# Shaping a minibinder against a Listeria minor capsid protein

Let's begin with a tyrosine. It stands on a helix of our target, a minor capsid protein from Listeria, with its ring near a leucine and an arginine. From there the site runs across helices, strands and loops. Our binder is a minibinder of 87 residues.

The target sequence: MVLFDDSWMDDVRIETIQNYIMSKPELCGVGADIEMVFNIFMDYCKSGYDPNAIPEKLRPYAKIDDENAKLYVRNCSLMVLGKINNMKHIEAGIPGFAWSDSGDIKVCSECKSRNGQMYLYSDPETVWPGVKEGCRCVALPIFEQDLILNNIRDHNKTN

The starting binder: DLDFFKNISFSDFKNSEELIEFIEEFAEEIEKTASPKIVKKNKKPEKKIIKMAARIDDDDDDELFFVFKLFKNLMESVKVELKIEKR

Predicted starting complex, target first:
Amino acid sequence: MVLFDDSWMDDVRIETIQNYIMSKPELCGVGADIEMVFNIFMDYCKSGYDPNAIPEKLRPYAKIDDENAKLYVRNCSLMVLGKINNMKHIEAGIPGFAWSDSGDIKVCSECKSRNGQMYLYSDPETVWPGVKEGCRCVALPIFEQDLILNNIRDHNKTN
Amino acid sequence: DLDFFKNISFSDFKNSEELIEFIEEFAEEIEKTASPKIVKKNKKPEKKIIKMAARIDDDDDDELFFVFKLFKNLMESVKVELKIEKR
């Protein structure tokens, strides 16, 4: 069994970054070098931690102001991390997660209402925290299925 | 151990100094309790995240949040790695 093969993580990065760049006119518009923008975002998502270095790197390849360059690379990398976090749980055989918000005023009302609720990865209706742009929430792995089932039962009784 | 891996939220940290202190405590606990493989894998990312946190402007809540999320992801990854090693 190849438990820690990370080739799927690169597939997640590629798909997420490509879709993100194409969603932002400042990154993919007229005159942009989309391949170079992708390479910069990919390198950042794999090994870079400092968004302050990104505006200079992007300047030859996209018409984007410095603050948006930093904002976009941070947002894209957080979306990638959120997807990988949930998929790591699934790859490890973890049955589900608890929704954990960031506890601050920027959490949207839908995400705040989910805080502390548990979800099964086996349920096709399960929504993943941290995968939409701007989502400040994270999936906390729950290793015991009975805890999840009890939480779901208790929540359904109050609703 | 249990308290150390307890869930943390962004709102638990007032500033970058509190976040750095927690990351350093996490790194110490991992060095004591985890296999050499896990310690080695996480040492470089831990140091990079601490460096980023140390550079945060006091007013930059978005940067503090970003660094918190990088650390949170690292911490949750370590929890999964420790669980896999125990089975």

The binder lays its third helix along the site, with its Phe66 against that tyrosine, target Tyr44. Its second helix reaches target Ser47 and Asp50, and a loop near its N-terminus pairs backbones with target Ser102.

Nothing here has been tested at the bench, so every structure and every effect on binding is a model's prediction. At each step we compare a replacement with the working design, the best one so far.

## Step 1: L82M

We begin with L82M, which scores level with the working design. Neither leucine nor methionine at this position in the binder's third helix makes a lasting contact with the target, so there is presumably little to gain from the exchange. We keep Leu82.

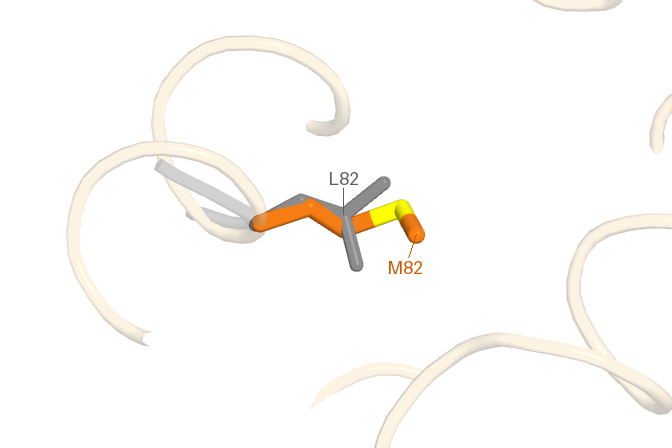
Binder replacement L82M, with the old side chain gray and the new one orange; target residues are blue in these close-ups, but none is near enough to appear here. These views use one predicted model apiece and draw its polar contacts as dashes; the text goes by what most predictions agree on, which may be fewer bonds.

## Step 2: F66A

F66A is disfavored by the calculation. In the binder's third helix, Phe66 rests against target Tyr44, Arg74 and Leu78, whereas alanine reaches only Arg74. Neighboring binder residues pick up contacts, but the salt bridge from binder Arg55 to target Asp50 goes. Removing the ring probably leaves a hydrophobic surface uncovered, and Phe66 stays.

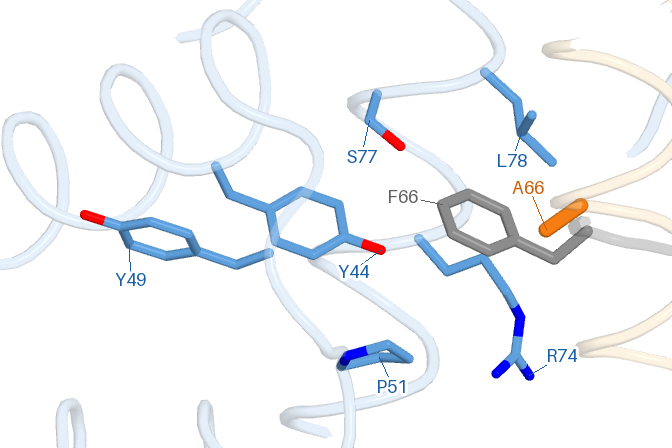
F66A beside target Tyr44, Arg74 and Leu78.

## Step 3: F66H

At the same position, F66H scores below the working design. Histidine still lies against target Arg74 and Leu78, and it forms a hydrogen bond with Tyr44. A smaller, more polar ring seems to cover this patch less well, even with that bond. We hold on to phenylalanine.

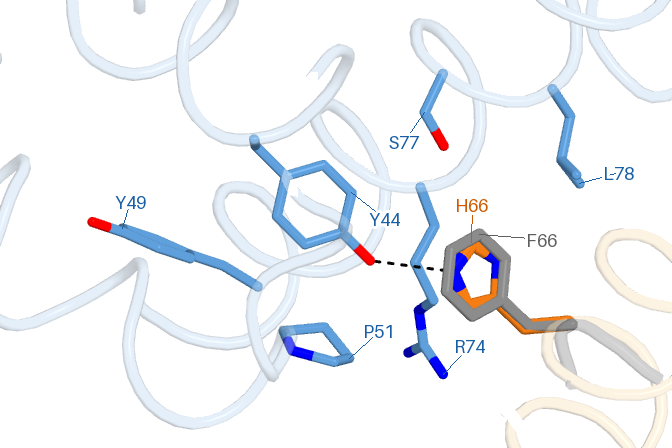
F66H among target Tyr44, Pro51, Arg74 and Leu78.

## Step 4: F10V

Now to the binder's N-terminal loop, where F10V is predicted to weaken binding. Valine keeps the backbone hydrogen bond to target Ser102 and the contact with Asp104, but no longer nestles against Ser102. Binder Ser11 loses its hold on target Ser102 and Gly103, and binder Asp61 loses its salt bridge to Lys106. Valine's branching may disturb the loop, though the contacts leave the cause open. Phe10 remains.

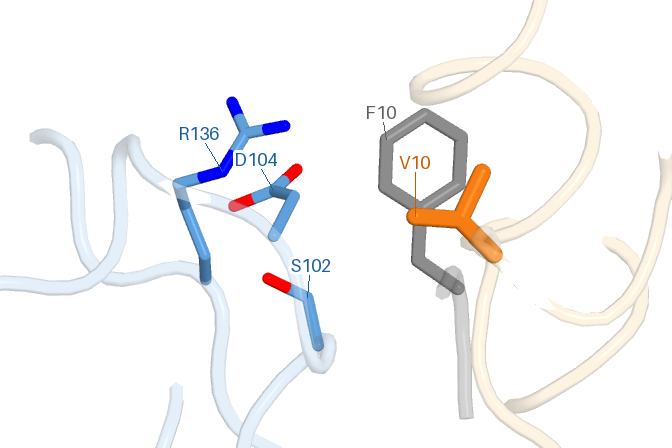
F10V near target Ser102, Asp104 and Arg136.

## Step 5: K83W

K83W is favored by the calculation. Near the end of the binder's third helix, lysine touches only target Phe143, while tryptophan spreads across Ala92, Ile94 and Phe143. Binder Arg87 also gains a hydrogen bond to the backbone of target Ala92. A broad indole ring plausibly suits this nonpolar patch better than a slender, charged chain does. Trp83 enters the working design.

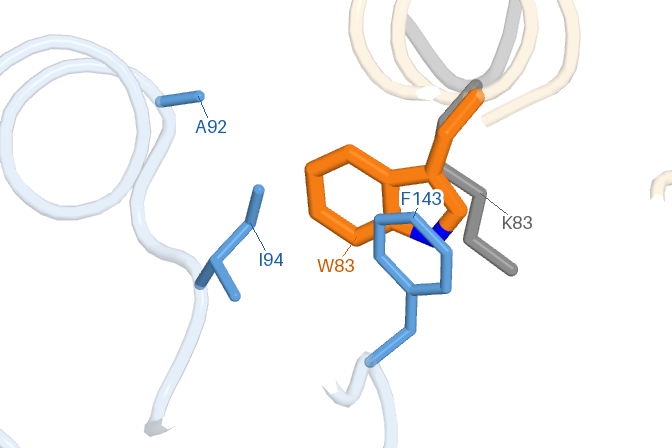
K83W with target Ala92, Ile94 and Phe143.

## Step 6: S9K

Back in the N-terminal loop, S9K is predicted to strengthen binding. The binder's serine offers a hydrogen bond to the backbone of target Asp101. Lysine forms a salt bridge with that aspartate, lies along Ser102 and hydrogen-bonds to Asn115. Its length and positive charge appear well matched to this acidic, polar stretch. We carry Lys9 forward alongside Trp83.

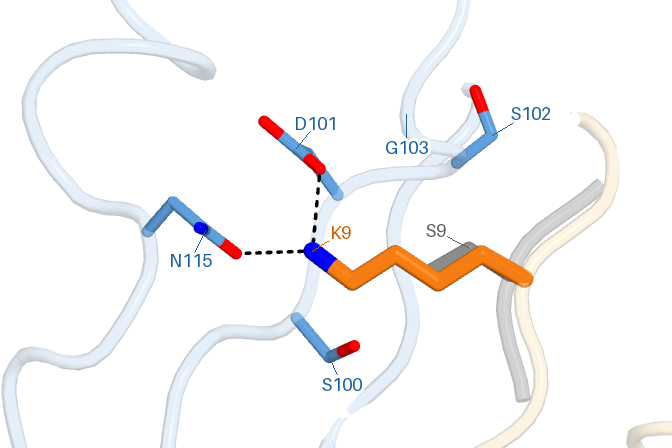
S9K beside target Asp101, Ser102 and Asn115.

## Step 7: M52Q

The calculation is indifferent to M52Q. In the binder's second helix, methionine just grazes target Pro51. Glutamine comes near Tyr44, Gly48 and Tyr49 as well, but all these contacts are faint, which may be why the added polarity matters so little. Met52 stays.

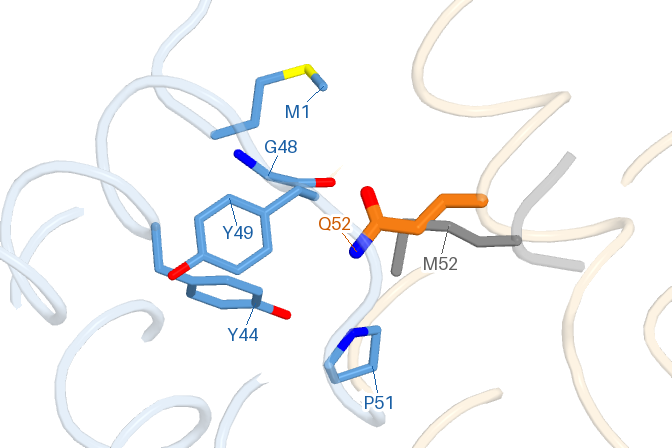
M52Q near target Tyr44, Gly48, Tyr49 and Pro51.

## Step 8: E46L

E46L leaves the score essentially unchanged. Here the binder's second helix trades a negative charge for a hydrophobic group, but neither side chain engages the target in a sustained way. The leucine apparently has no target surface to cover, and we retain Glu46.

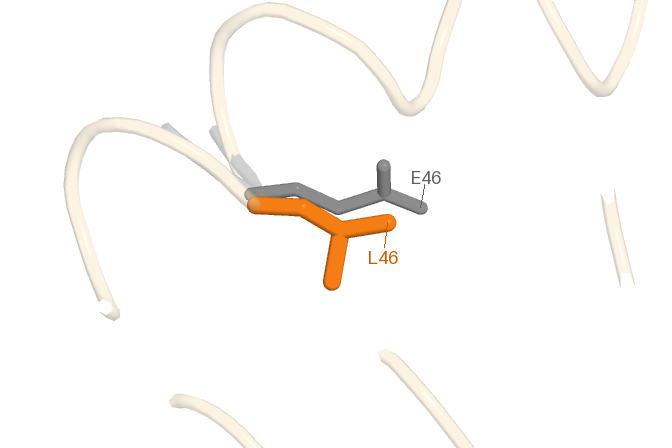
E46L, with no target residue close enough to be drawn.

## Step 9: N73R

N73R is inferior by the score. Asparagine, midway along the binder's third helix, only brushes target Leu81, Gly82 and Asn85. Arginine presses more firmly against Leu81 and Asn85, so notice that more contact need not mean a better design. Perhaps it is costly to put a bulky charge beside a leucine without a salt bridge to compensate. We keep Asn73.

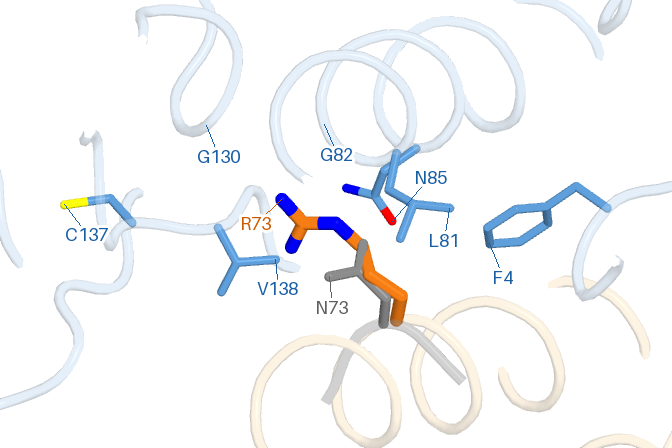
N73R facing target Leu81, Gly82 and Asn85.

## Step 10: L70I

With L70I, the design scores about where it did. Leucine in the binder's third helix skims target Leu81, while isoleucine settles against both Leu81 and Tyr49. Either hydrophobic shape seems acceptable, and the contacts don't tell us why the closer fit earns nothing. Leu70 is retained.

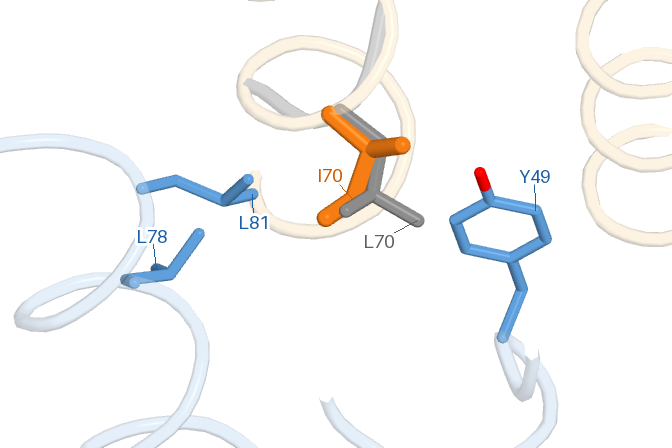
L70I beside target Tyr49, Leu78 and Leu81.

## Step 11: E76A

E76A is neither favored nor disfavored. Glutamate in the binder's third helix leans on target Leu140, whereas alanine makes only glancing contacts with Asn85, His89, Ala139 and Pro141. Elsewhere, binder Lys9 gains contacts with the target loop as binder Ser11 loses them. The glutamate looks dispensable, but without an improvement we leave it in place.

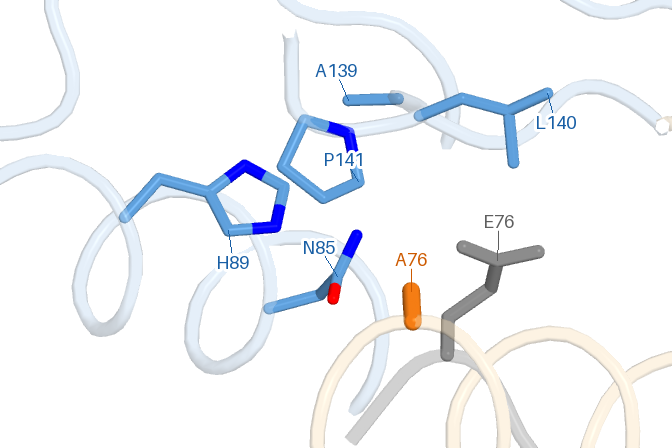
E76A near target Asn85, His89, Leu140 and Pro141.

## Step 12: F66Y

We return to binder position 66 with F66Y, which ties with the working design. Phenylalanine now contacts target Tyr44, Pro51, Arg74 and Leu78. Tyrosine stays against Pro51, Arg74 and Leu78 and forms hydrogen bonds with Tyr44 and Ser77. Taken with alanine and histidine, this suggests that the six-membered aromatic ring is what counts, with hydrogen bonds adding little. Phe66 stays.

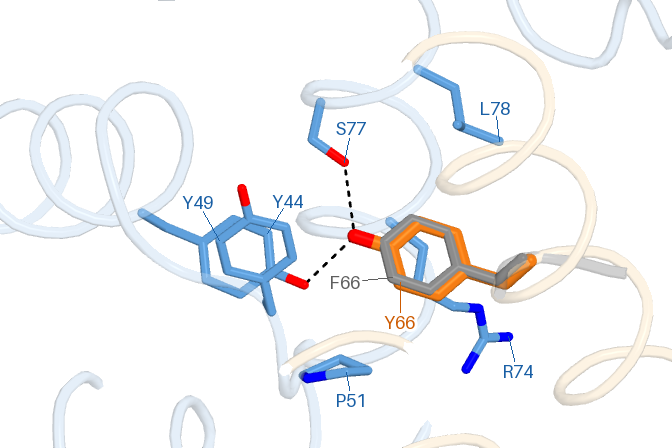
F66Y among target Tyr44, Pro51, Arg74, Ser77 and Leu78.

## Step 13: K41M

K41M has no clear effect on predicted binding. Lysine in the binder's second helix has no persistent partner on the target, while methionine meets target Phe4. Binder Lys37 and Ile38 also reach Phe4, and binder Ile49 reaches target Met1. These contacts with the target's N-terminus seem to be worth little, and we keep Lys41.

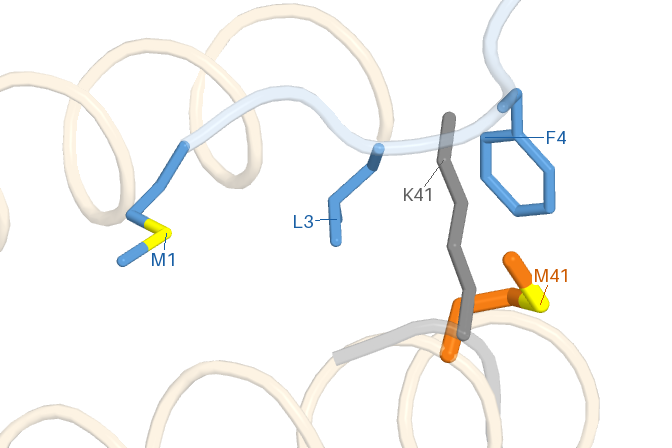
K41M near target Met1, Leu3 and Phe4.

## Step 14: F10P

F10P scores on a par with the working design. The binder's phenylalanine touches target Asp104 and shares a backbone hydrogen bond with Ser102. Proline, which has no amide hydrogen, simply rests against Ser102. Binder Ser11 loses its backbone bond too, and binder Lys9 gives up target Ser102 and Asn115 for the backbone of Asp101.

So lost backbone bonds alone are unlikely to explain the valine result, although valine was tried before Lys9 and Trp83 were present. We keep Phe10.

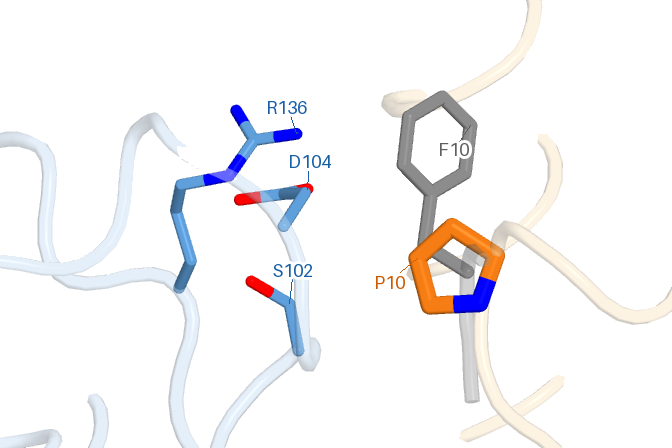
F10P beside target Ser102, Asp104 and Arg136.

## Step 15: F10Y

The calculation makes no real distinction between F10Y and the working design. Tyrosine preserves the binder loop's backbone bond to target Ser102 and its contact with Asp104, and it also lies against Ser102. The extra hydroxyl appears to be tolerated without contributing much. Phe10 remains.

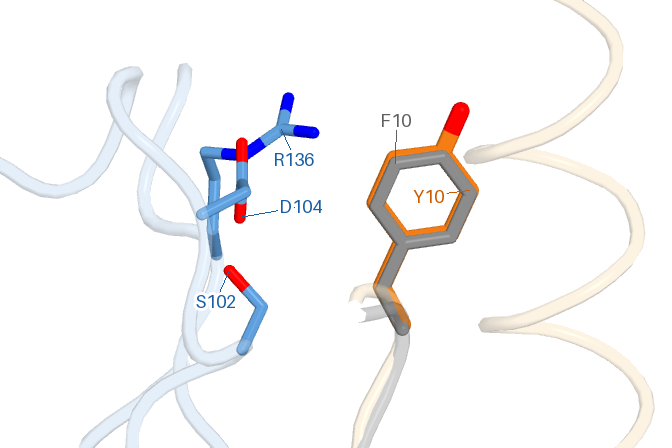
F10Y with target Ser102, Asp104 and Arg136.

## Step 16: R87V

At the binder's C-terminus, R87V scores below the working design. Arginine hydrogen-bonds to the backbone of target Ala92, while valine has no lasting contact with the target. Binder Glu63 also ends up near the like charge of target Asp50. The loss of a long hydrogen-bond donor is a reasonable explanation, so Arg87 stays.

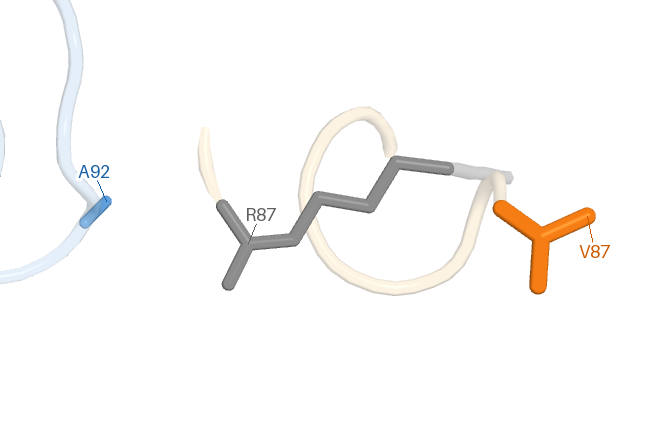
R87V near target Ala92.

## Step 17: K72P

K72P is strongly disfavored by the calculation. Lysine in the binder's third helix lies against target Val138, which proline hardly reaches, and the whole binder shifts. Some new contacts form, but binder Asn7 loses target Ser100 and Leu140, and binder Lys9 loses its salt bridge to Asp101. Proline interrupts helical hydrogen bonding, so it probably distorts the main binding helix. We keep Lys72.

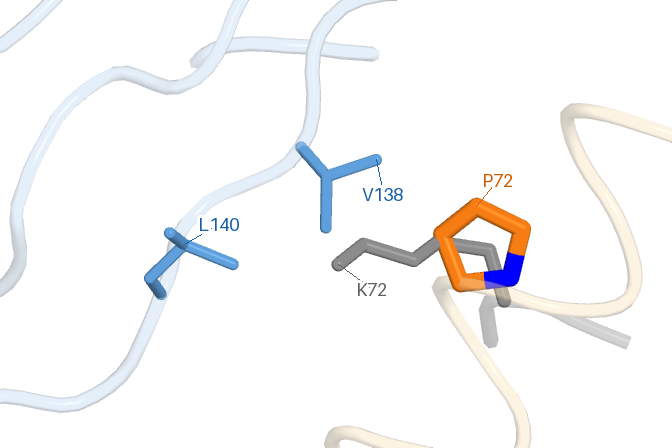
K72P beside target Val138 and Leu140.

## Step 18: K69D

The charge reversal K69D comes out roughly even by the score. Lysine in the binder's third helix contacts target Leu78 and hydrogen-bonds to the backbone of Cys137. Aspartate keeps Leu78 and instead forms a salt bridge with Arg136. Meanwhile binder Asp61 loses its bridge to target Lys106, and binder Ser11 loses its grip on Ser102 and Gly103. Gains and losses may cancel, and Lys69 stays.

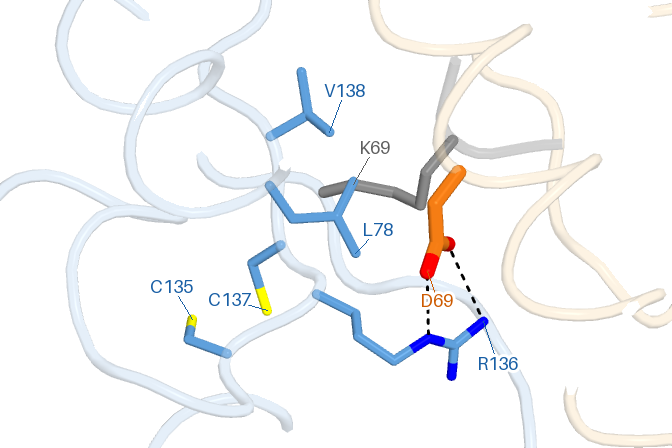
K69D among target Leu78, Arg136 and Cys137.

## What this target wants from a binder

The best design overall carries K83W and S9K. It scores far above the starting binder, and its interface is predicted with confidence.

The final binder: DLDFFKNIKFSDFKNSEELIEFIEEFAEEIEKTASPKIVKKNKKPEKKIIKMAARIDDDDDDELFFVFKLFKNLMESVKVELWIEKR

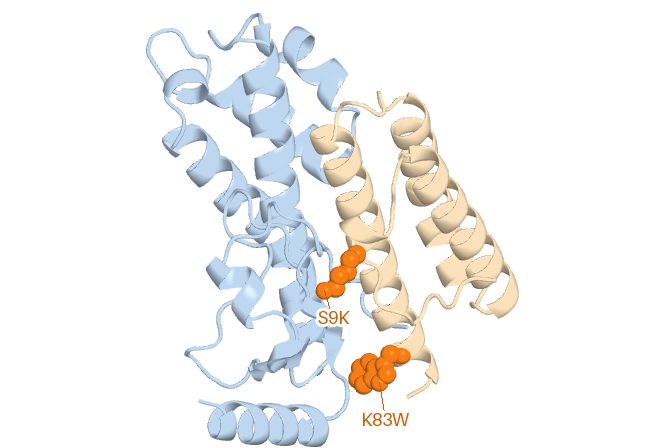
The whole final complex, with the target pale blue, the binder pale orange and the side chains that differ from the start as orange spheres.

So what do the predictions favor? First, they favor large aromatic side chains at separate points along the binder's third helix. Position 66 does best with phenylalanine or tyrosine against target Tyr44, Pro51, Arg74 and Leu78. Position 83 prefers tryptophan to lysine over target Ile94 and Phe143.

Second, they favor long, positively charged side chains where a partner is waiting: binder Lys9 at target Asp101 and Asn115, and binder Arg87 at the backbone of target Ala92. Binder position 10 accepts phenylalanine, tyrosine or proline, and position 69 accepts lysine or aspartate. The modelled interface also includes salt bridges from binder Arg55 to target Asp50 and from binder Asp61 and Asp62 to target Lys106, though no replacement probes those positions directly.

Above all, the predictions argue against proline at binder position 72, inside the main helix. They also disfavor alanine or histidine at 66, valine at 10 or 87, and arginine at 73. The replacements tried at binder positions 41, 46, 52, 70, 76 and 82 make little difference, so a new contact alone is no reason to expect tighter binding.